# Nanobody replacements against UbiT

The target is the ubiquinone biosynthesis accessory factor UbiT from Alteromonadaceae.

Target sequence: MLTRLKRSLVKEMPRVLSLPAKYCPFSLQSLVIEKALAVSFAEAIEDGDLDFLEQRHLKLTVSDLNASWYITFSQQKLQVQAKADTVDVSFSGELNDFVLMMGRQEDPDTLFFQRRLKIEGDTELGLELKNLLDNLDIDDLPNWVKAALTQSAELVAQYQPA

Starting nanobody, numbered sequentially along the chain: QVKLQESGGGLVQPGGSLRLSCASSVPLSSFDVLGWYRQAPGKQRELVAGIRSDGKTFYADSVKGRFTISRDDAKNTVFLQMNSLTTEDTAVYYCNAARLKNWFPTDYWGQGTQVTVSS

The two are predicted to dock like this:
């Protein structure tokens, strides 16, 4: 009973979350995402590790949410836009696969080998993004962010259909 | 120069079986992932099955339990055994091989082989 409920939750949560993403004003979405990025990458911003995104756009797509965001770096902060004239690198996948990667429950290389995550575009910018994500220290995140990410990733890893 | 050549397609009745083959001009071990995709008329090309260099396999939900991907490194050949075929499996099937560098794939594609499931 509980195992089947948790498995159903993991399977159906992306569909449930797609409704708020569709009907939430973009200005609210961008505020939340920009805050999350600022918290998660605070050290990388200070160290200059995000300068590669200046005047460039990363398109982030969560395909089962039917949602995309354009991310750039300007004025020492990651900025989220609804549209961009160009896409220099595109990073896409389904919600639970991003959660597995960010929560360190699955090796990103495995997710890319299985075609669950996909990256396209400028390969030099893609390498910079890979290095940024590989060097992200999850222990530097605020405790509540770390806990939420870790618990979500463990739930997905344990109850995701094979 | 990498070349992939598919064979084994054709016409089959619903419930029937087919085995697709894909011959590679280079050793299969030179690729990180091998797979089969299909494209039905008016639809986008979709992943059907894949097999990694470590032997781990993965399948689209629509074919799980009916299709089996395998590889024979000595013959440089990838196979797709297709059982319990339905008309929804009608498509052009493409062999794919990829090398991944820093998450970016370099894809190699075959010419495709037609599979038609019709009574």

All structures and outcomes here are computed rather than measured, so any statement about binding is a prediction drawn from a modeled interface.

## Round 1: D54N

D54N, in the binder's CDR2, scores above the starting design. It trades a negative charge for a neutral amide of similar size. Neither side chain holds a steady contact with the target, so the contacts do not explain the gain. N54 is carried forward.

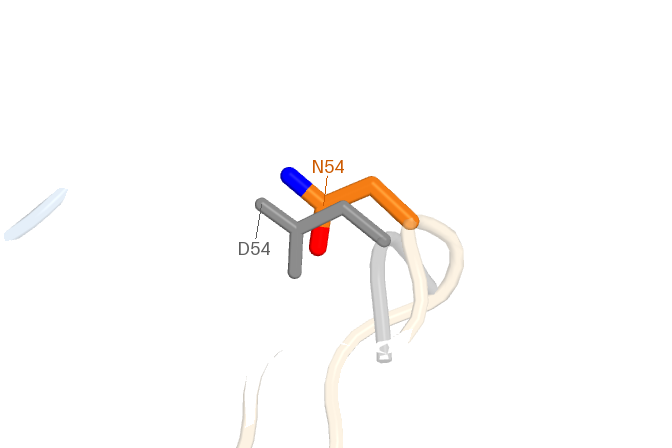
Close-up of D54N with the old side chain in gray and the new one in orange; target residues are blue in these views, but none is near enough to be drawn here. The close-ups each come from a single predicted structure, whose polar contacts are dashed; the discussion ignores those that don't recur across predictions.

## Round 2: N102M

In CDR3, N102M scores far below the best design so far. The binder's N102 rests against target L127. Methionine might seem a natural partner for leucine, yet the variant has no reliably modeled pose, leaving no new contacts to interpret. N102 stays.

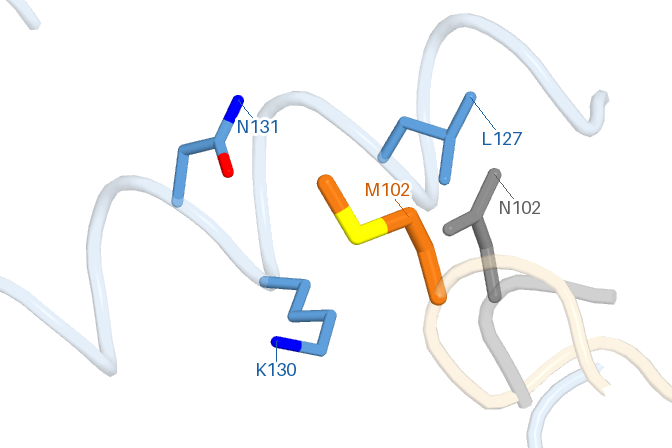
N102M with target L127, K130 and N131.

## Round 3: V33A

The CDR1 replacement V33A scores far below the best design so far. Valine only grazes target F113 and R115, whereas the smaller alanine packs against F113. Binder R52 and K56 gain salt bridges to target D107 and E106, and binder L100 reaches target D109, but binder N96 loses its hydrogen bond to target R115. Valine may help position the surrounding loops, and it is retained.

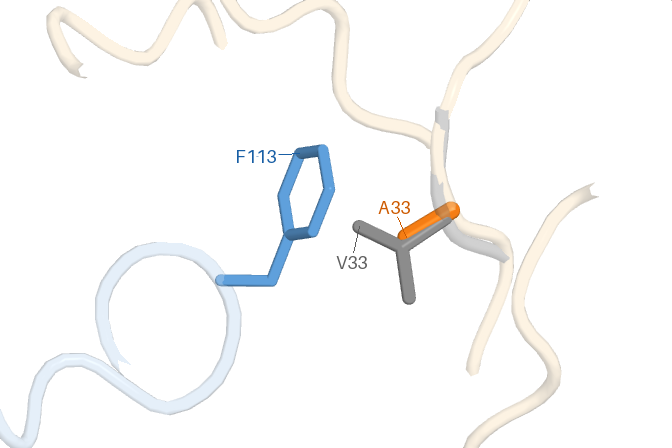
V33A beside target F113, with the old binder laid onto the new pose.

## Round 4: P105L

With P105L in CDR3, the variant scores above the best design so far. Proline makes only glancing contact with target R115 and I119, while leucine packs against F113 and R115. Binder V33, Y37 and L47 also settle against target F113, R115 and Q114, respectively. In exchange, binder L100 leaves target F112, and binder W103 loses its hydrogen bond to target D109.

Leucine's longer, more flexible side chain probably fits better against the aromatic ring and the hydrocarbon stretch of the arginine. The best design so far becomes D54N+P105L.

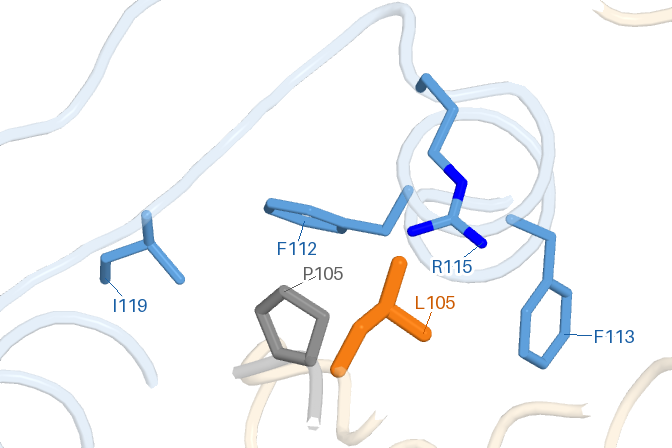
P105L with target F112, F113, R115 and I119.

## Round 5: W103Y

W103Y, also in CDR3, scores far below the best design so far. Tryptophan lies among target F91, M101, P108, F112, K130 and L133, a largely nonpolar group. Tyrosine keeps F112 and K130, reaches I119 and hydrogen-bonds to D134, but gives up the others. Binder R52 gains a salt bridge to target D109, while binder Y37 stops packing on target R115.

The new polar contacts apparently cannot replace the surface covered by tryptophan's broad double ring. W103 stays.

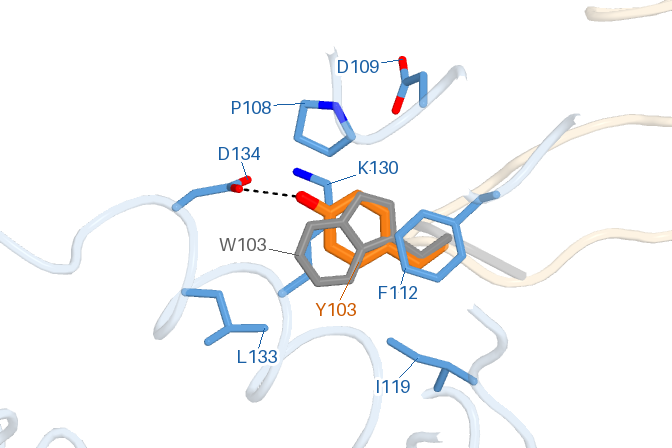
W103Y with target P108, D109, F112, I119, K130, L133 and D134.

## Round 6: F104P

At the next CDR3 position, F104P scores far below the best design so far. Phenylalanine lies across target I119, E120, T123 and G126, where a strand leads through a loop into a helix. With proline, the model finds no dependable placement for the binder. Losing the large, flat ring is a likely cause, and proline may also constrain the backbone. F104 is kept.

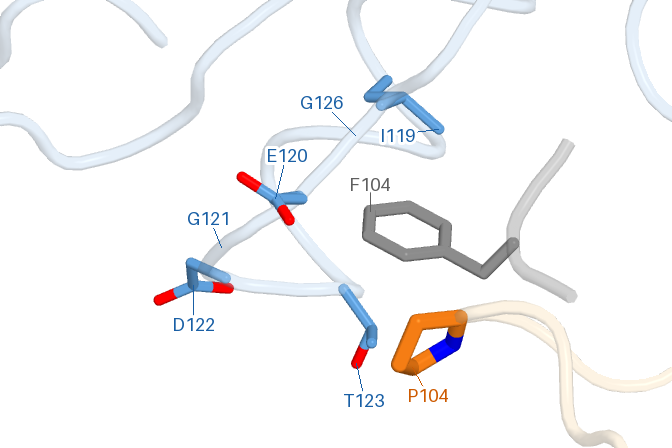
F104P, laid onto the earlier design's pose, with target I119, E120, G121, D122, T123 and G126.

## Round 7: N102R

N102R scores far below the best design so far. Arginine packs on target L127 just as asparagine does, and binder W103 even recovers its hydrogen bond to target D109. These contacts do not account for the drop. A long, positive side chain may be awkward near target K130, though charge cannot explain the earlier result with neutral methionine. Asparagine remains.

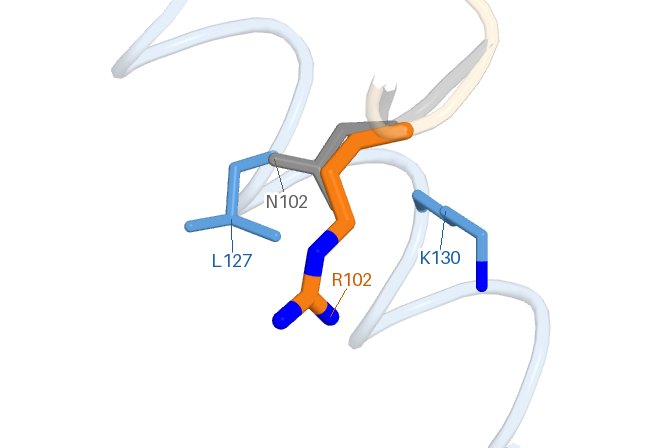
N102R with target L127 and K130.

## Round 8: N102K

Lysine at the same position, N102K, also scores far below the best design so far. The variant has no trustworthy pose, so the fate of the contact with target L127 is unknown. Methionine, arginine and lysine are all longer than asparagine, suggesting that this part of CDR3 prefers a compact residue. N102 is again retained.

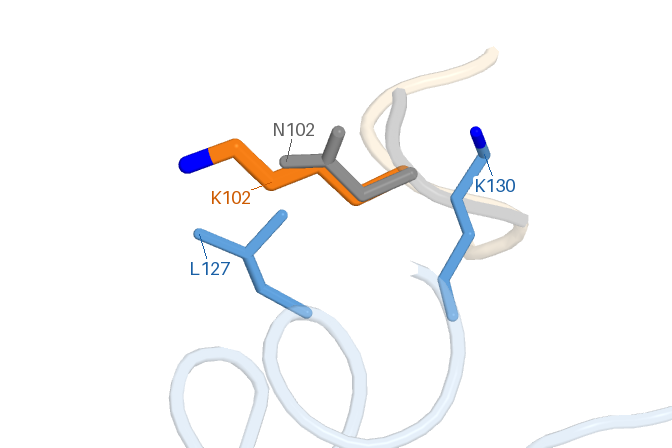
N102K with target L127 and K130.

## Round 9: N96D

N96D, at the base of CDR3, scores below the best design so far. The binder's hydrogen bond to target R115 becomes a salt bridge, and binder Y37 loses its packing on that arginine.

Opposite charges attract, but a charged group also pays more to shed water, and the binder's own D107 already pairs with R115 in the starting design. A neutral amide may suit this spot better than a further acid. N96 stays.

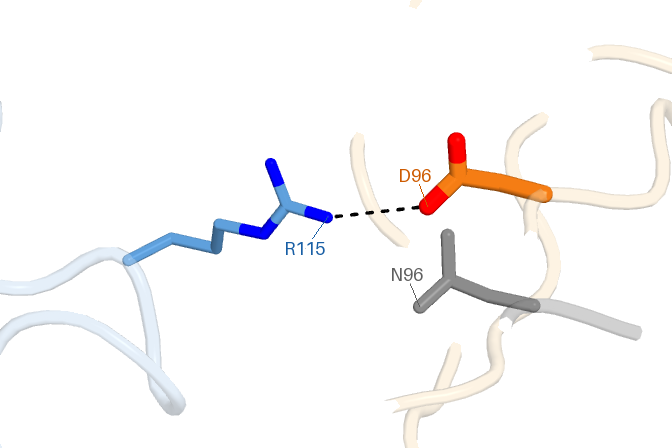
N96D beside target R115.

## Round 10: F58L

The CDR2 replacement F58L scores far below the best design so far. Phenylalanine packs against target Q114, while the leucine variant cannot be placed with confidence. Both residues are hydrophobic, so the ring's size or flat face, which can support a glutamine side chain, may be what matters. F58 is kept.

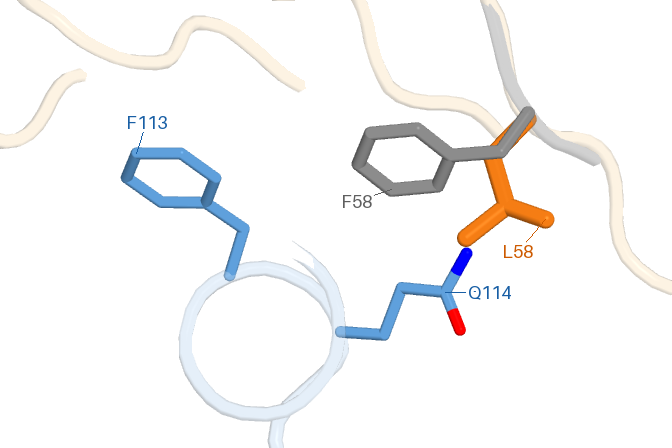
F58L, laid onto the earlier design's pose, with target F113 and Q114.

## Round 11: L100Y

Back in CDR3, L100Y scores far below the best design so far. Leucine sits against D109 and F113 on a target helix. The tyrosine variant yields no reliable pose, so any explanation is tentative, but a longer, rigid ring with a polar tip may not fit the space leucine occupies. L100 remains.

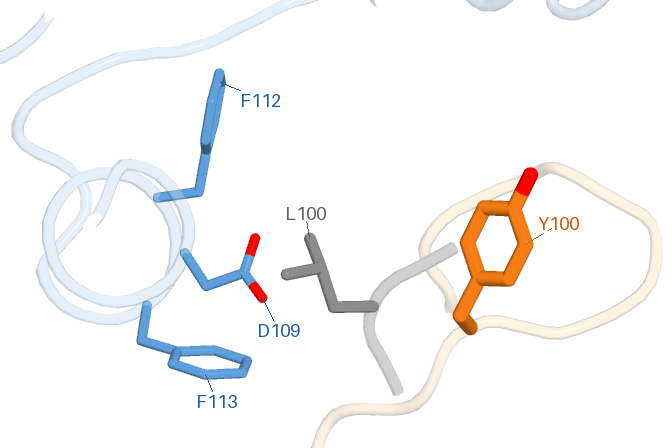
L100Y, laid onto the earlier design's pose, with target D109, F112 and F113.

## Round 12: R52I

R52I, in CDR2, scores above the best design so far. Arginine forms a salt bridge with target D107, hydrogen-bonds to T110 and packs on F113. Isoleucine gives up the polar interactions and packs on both F113 and Q114. Binder K64 regains a hydrogen bond to the backbone of target A162, while binder Y37, L47 and D61 lose their packing on target R115, Q114 and A162, respectively.

A compact hydrophobic side chain seems to suit the surface around F113 better than a long, charged one. The best design so far is now D54N+P105L+R52I.

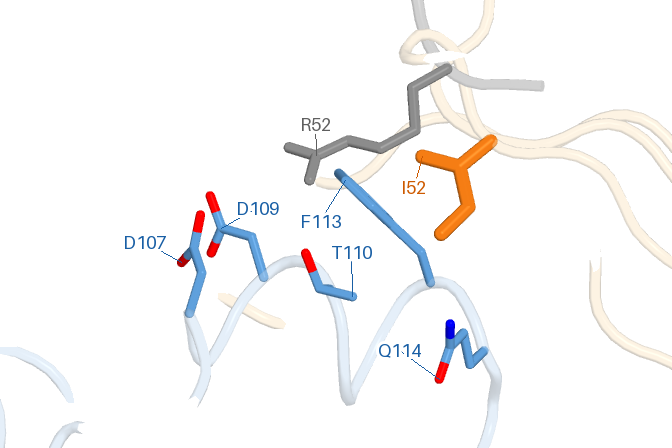
R52I with target D107, D109, T110, F113 and Q114.

## Round 13: L105F

L105F scores far below the best design so far. In the current design, binder L105 packs on target R115. Phenylalanine keeps that contact and adds target F112, and binder F58 also reaches R115. However, binder L100 loses target D109, and binder W103 loses target F91. The rigid ring may make room for itself by displacing its CDR3 neighbors. Leucine stays.

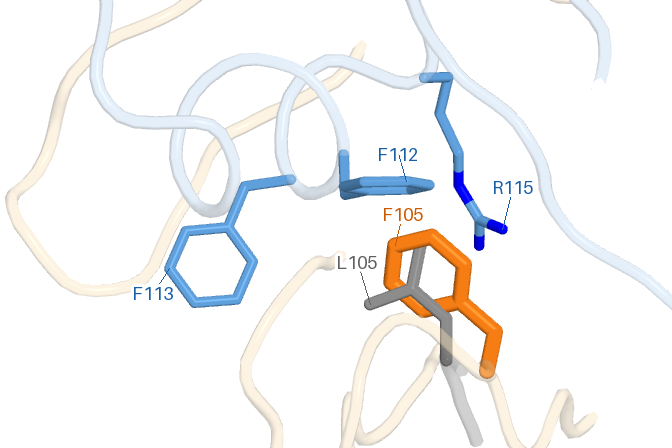
L105F with target F112, F113 and R115.

## Round 14: W103Y

Made this time on the design carrying I52, W103Y again scores far below the best design so far. Tyrosine preserves the packing on target P108, F112 and K130, and once more reaches I119 and hydrogen-bonds to D134. It loses F91 and L133, as it does in round 5. The repeated pattern suggests that tryptophan's reach to these nonpolar residues is important, and W103 is retained.

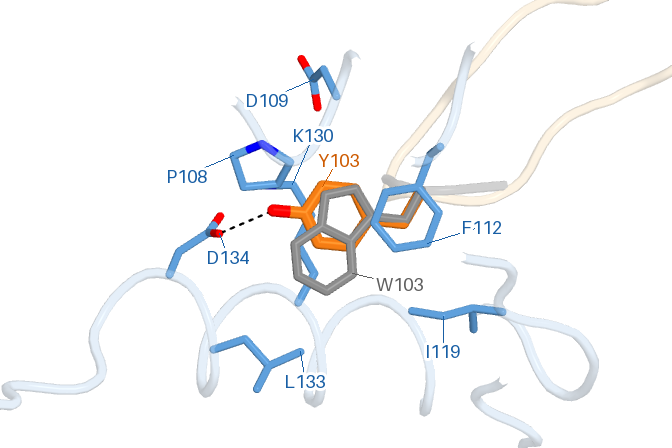
W103Y in the design carrying I52, with target P108, D109, F112, I119, K130, L133 and D134.

## Round 15: F104S

F104S scores far below the best design so far. Phenylalanine covers target I119, E120, G121, T123 and G126, whereas serine makes no lasting contact and the binder shifts. Binder Y37 and N96 lose their hydrogen bonds to target R115, and binder K64 loses its bond to target A162. Binder L47, I52 and K56 instead pack on target Q114, D109 and D107.

Together with the proline result, this suggests that the ring anchors the whole pose, lying close to the target backbone where glycines leave room. F104 stays.

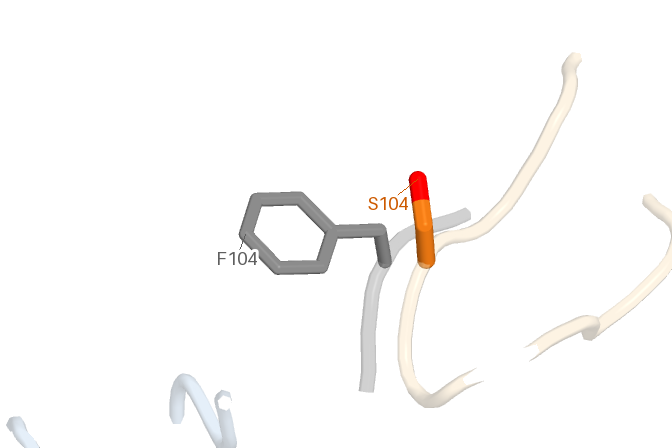
F104S with the old binder laid onto the new pose and no target residue near enough to be drawn.

## Round 16: N102F

N102F scores below the best design so far, though by a smaller margin than the other replacements at this position. Phenylalanine and asparagine both pack on target L127, so the contacts offer no clear explanation. Every larger residue tried here does worse, whether charged or nonpolar, which could reflect a role for asparagine in shaping the loop. N102 is kept.

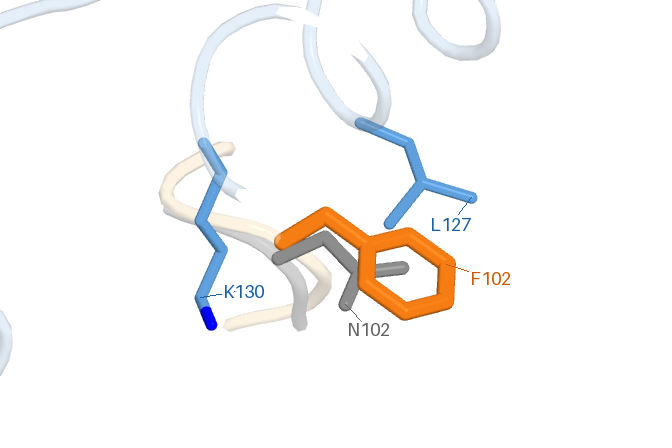
N102F with target L127 and K130.

## Round 17: N96S

Shortening the side chain with N96S gives a variant that scores below the best design so far. Serine only brushes target R115 and loses asparagine's hydrogen bond, although binder Y37 regains its packing on the arginine. Considered alongside N96D, this suggests a need for a neutral group long enough to bond to R115. N96 remains.

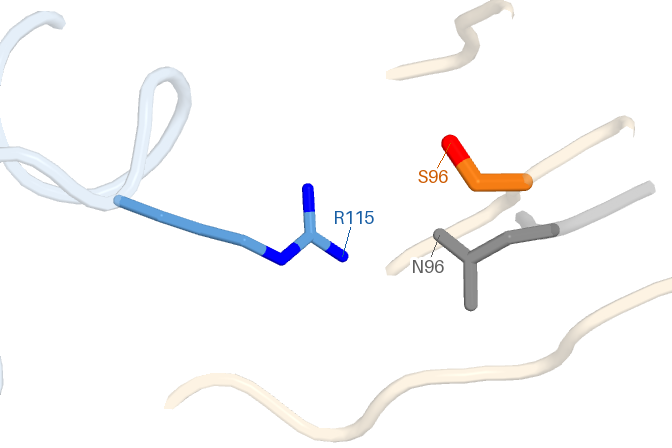
N96S beside target R115.

## Round 18: L105R

L105R scores about level with the best design so far. Like leucine, arginine packs on target R115, and it adds hydrogen bonds to the backbone of target F112 and F113. It also brings a positive charge close to that of R115. Binder N96 loses its hydrogen bond to R115, while binder Y37 gains packing there. The gains and costs appear to cancel, and L105 is kept.

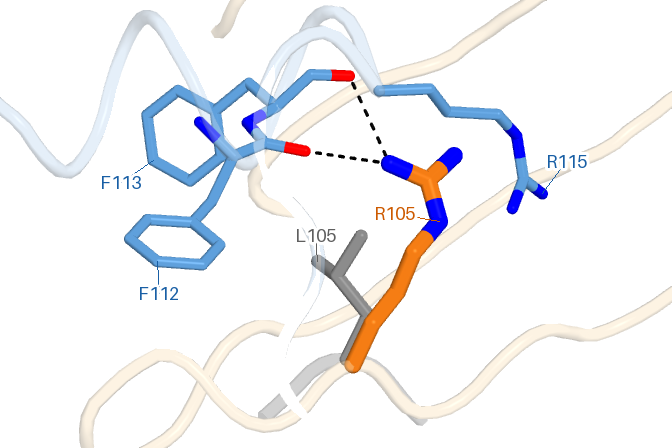
L105R with target F112, F113 and R115.

## The resulting design

The best design overall is D54N+P105L+R52I, which scores far above the starting nanobody and has a confidently predicted interface.

Its sequence is: QVKLQESGGGLVQPGGSLRLSCASSVPLSSFDVLGWYRQAPGKQRELVAGIISNGKTFYADSVKGRFTISRDDAKNTVFLQMNSLTTEDTAVYYCNAARLKNWFLTDYWGQGTQVTVSS

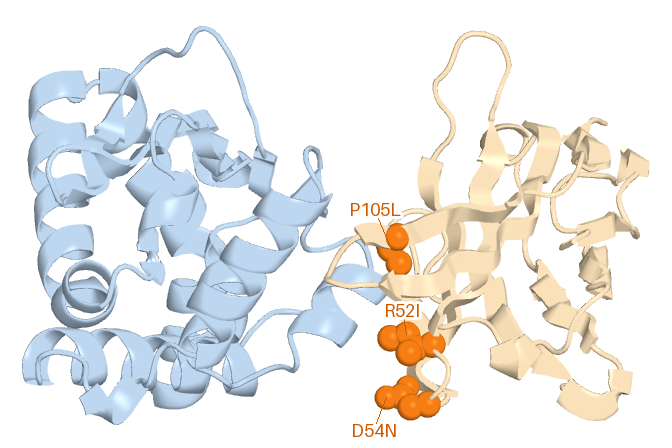
The whole final complex, with the target in pale blue, the binder in pale orange and the side chains that differ from the start as orange spheres.

## What UbiT wants from a binder

The predictions favor large aromatic residues at the heart of CDR3. Binder W103 fits among target F91, P108, F112, K130 and L133, while binder F104 covers I119, E120, G121, T123 and G126. Smaller replacements at either position score far lower, even when they add a hydrogen bond.

Around target F113, the models favor medium-sized aliphatic side chains at binder V33, I52 and L100, with binder D32 also packing there. Next door, target Q114 is met by I52 and the ring of F58. Alanine at 33, leucine at 58 and tyrosine at 100 are all predicted to be costly.

Target R115 gathers the main polar interactions: hydrogen bonds from binder Y37 and N96, and a salt bridge from binder D107. The neutral amide at 96 is preferred over both aspartate and serine. Binder position 105 packs against the same arginine and seems to want some length and flexibility, since leucine and arginine do about equally well while proline and phenylalanine do worse.

The predictions also favor asparagine at binder positions 54 and 102, although the contacts explain neither preference. At 102, beside target L127, they argue against larger side chains. More broadly, they caution against trading away close packing to gain a salt bridge or hydrogen bond, and favor preserving the fit of W103 and F104 together with the contacts around target R115.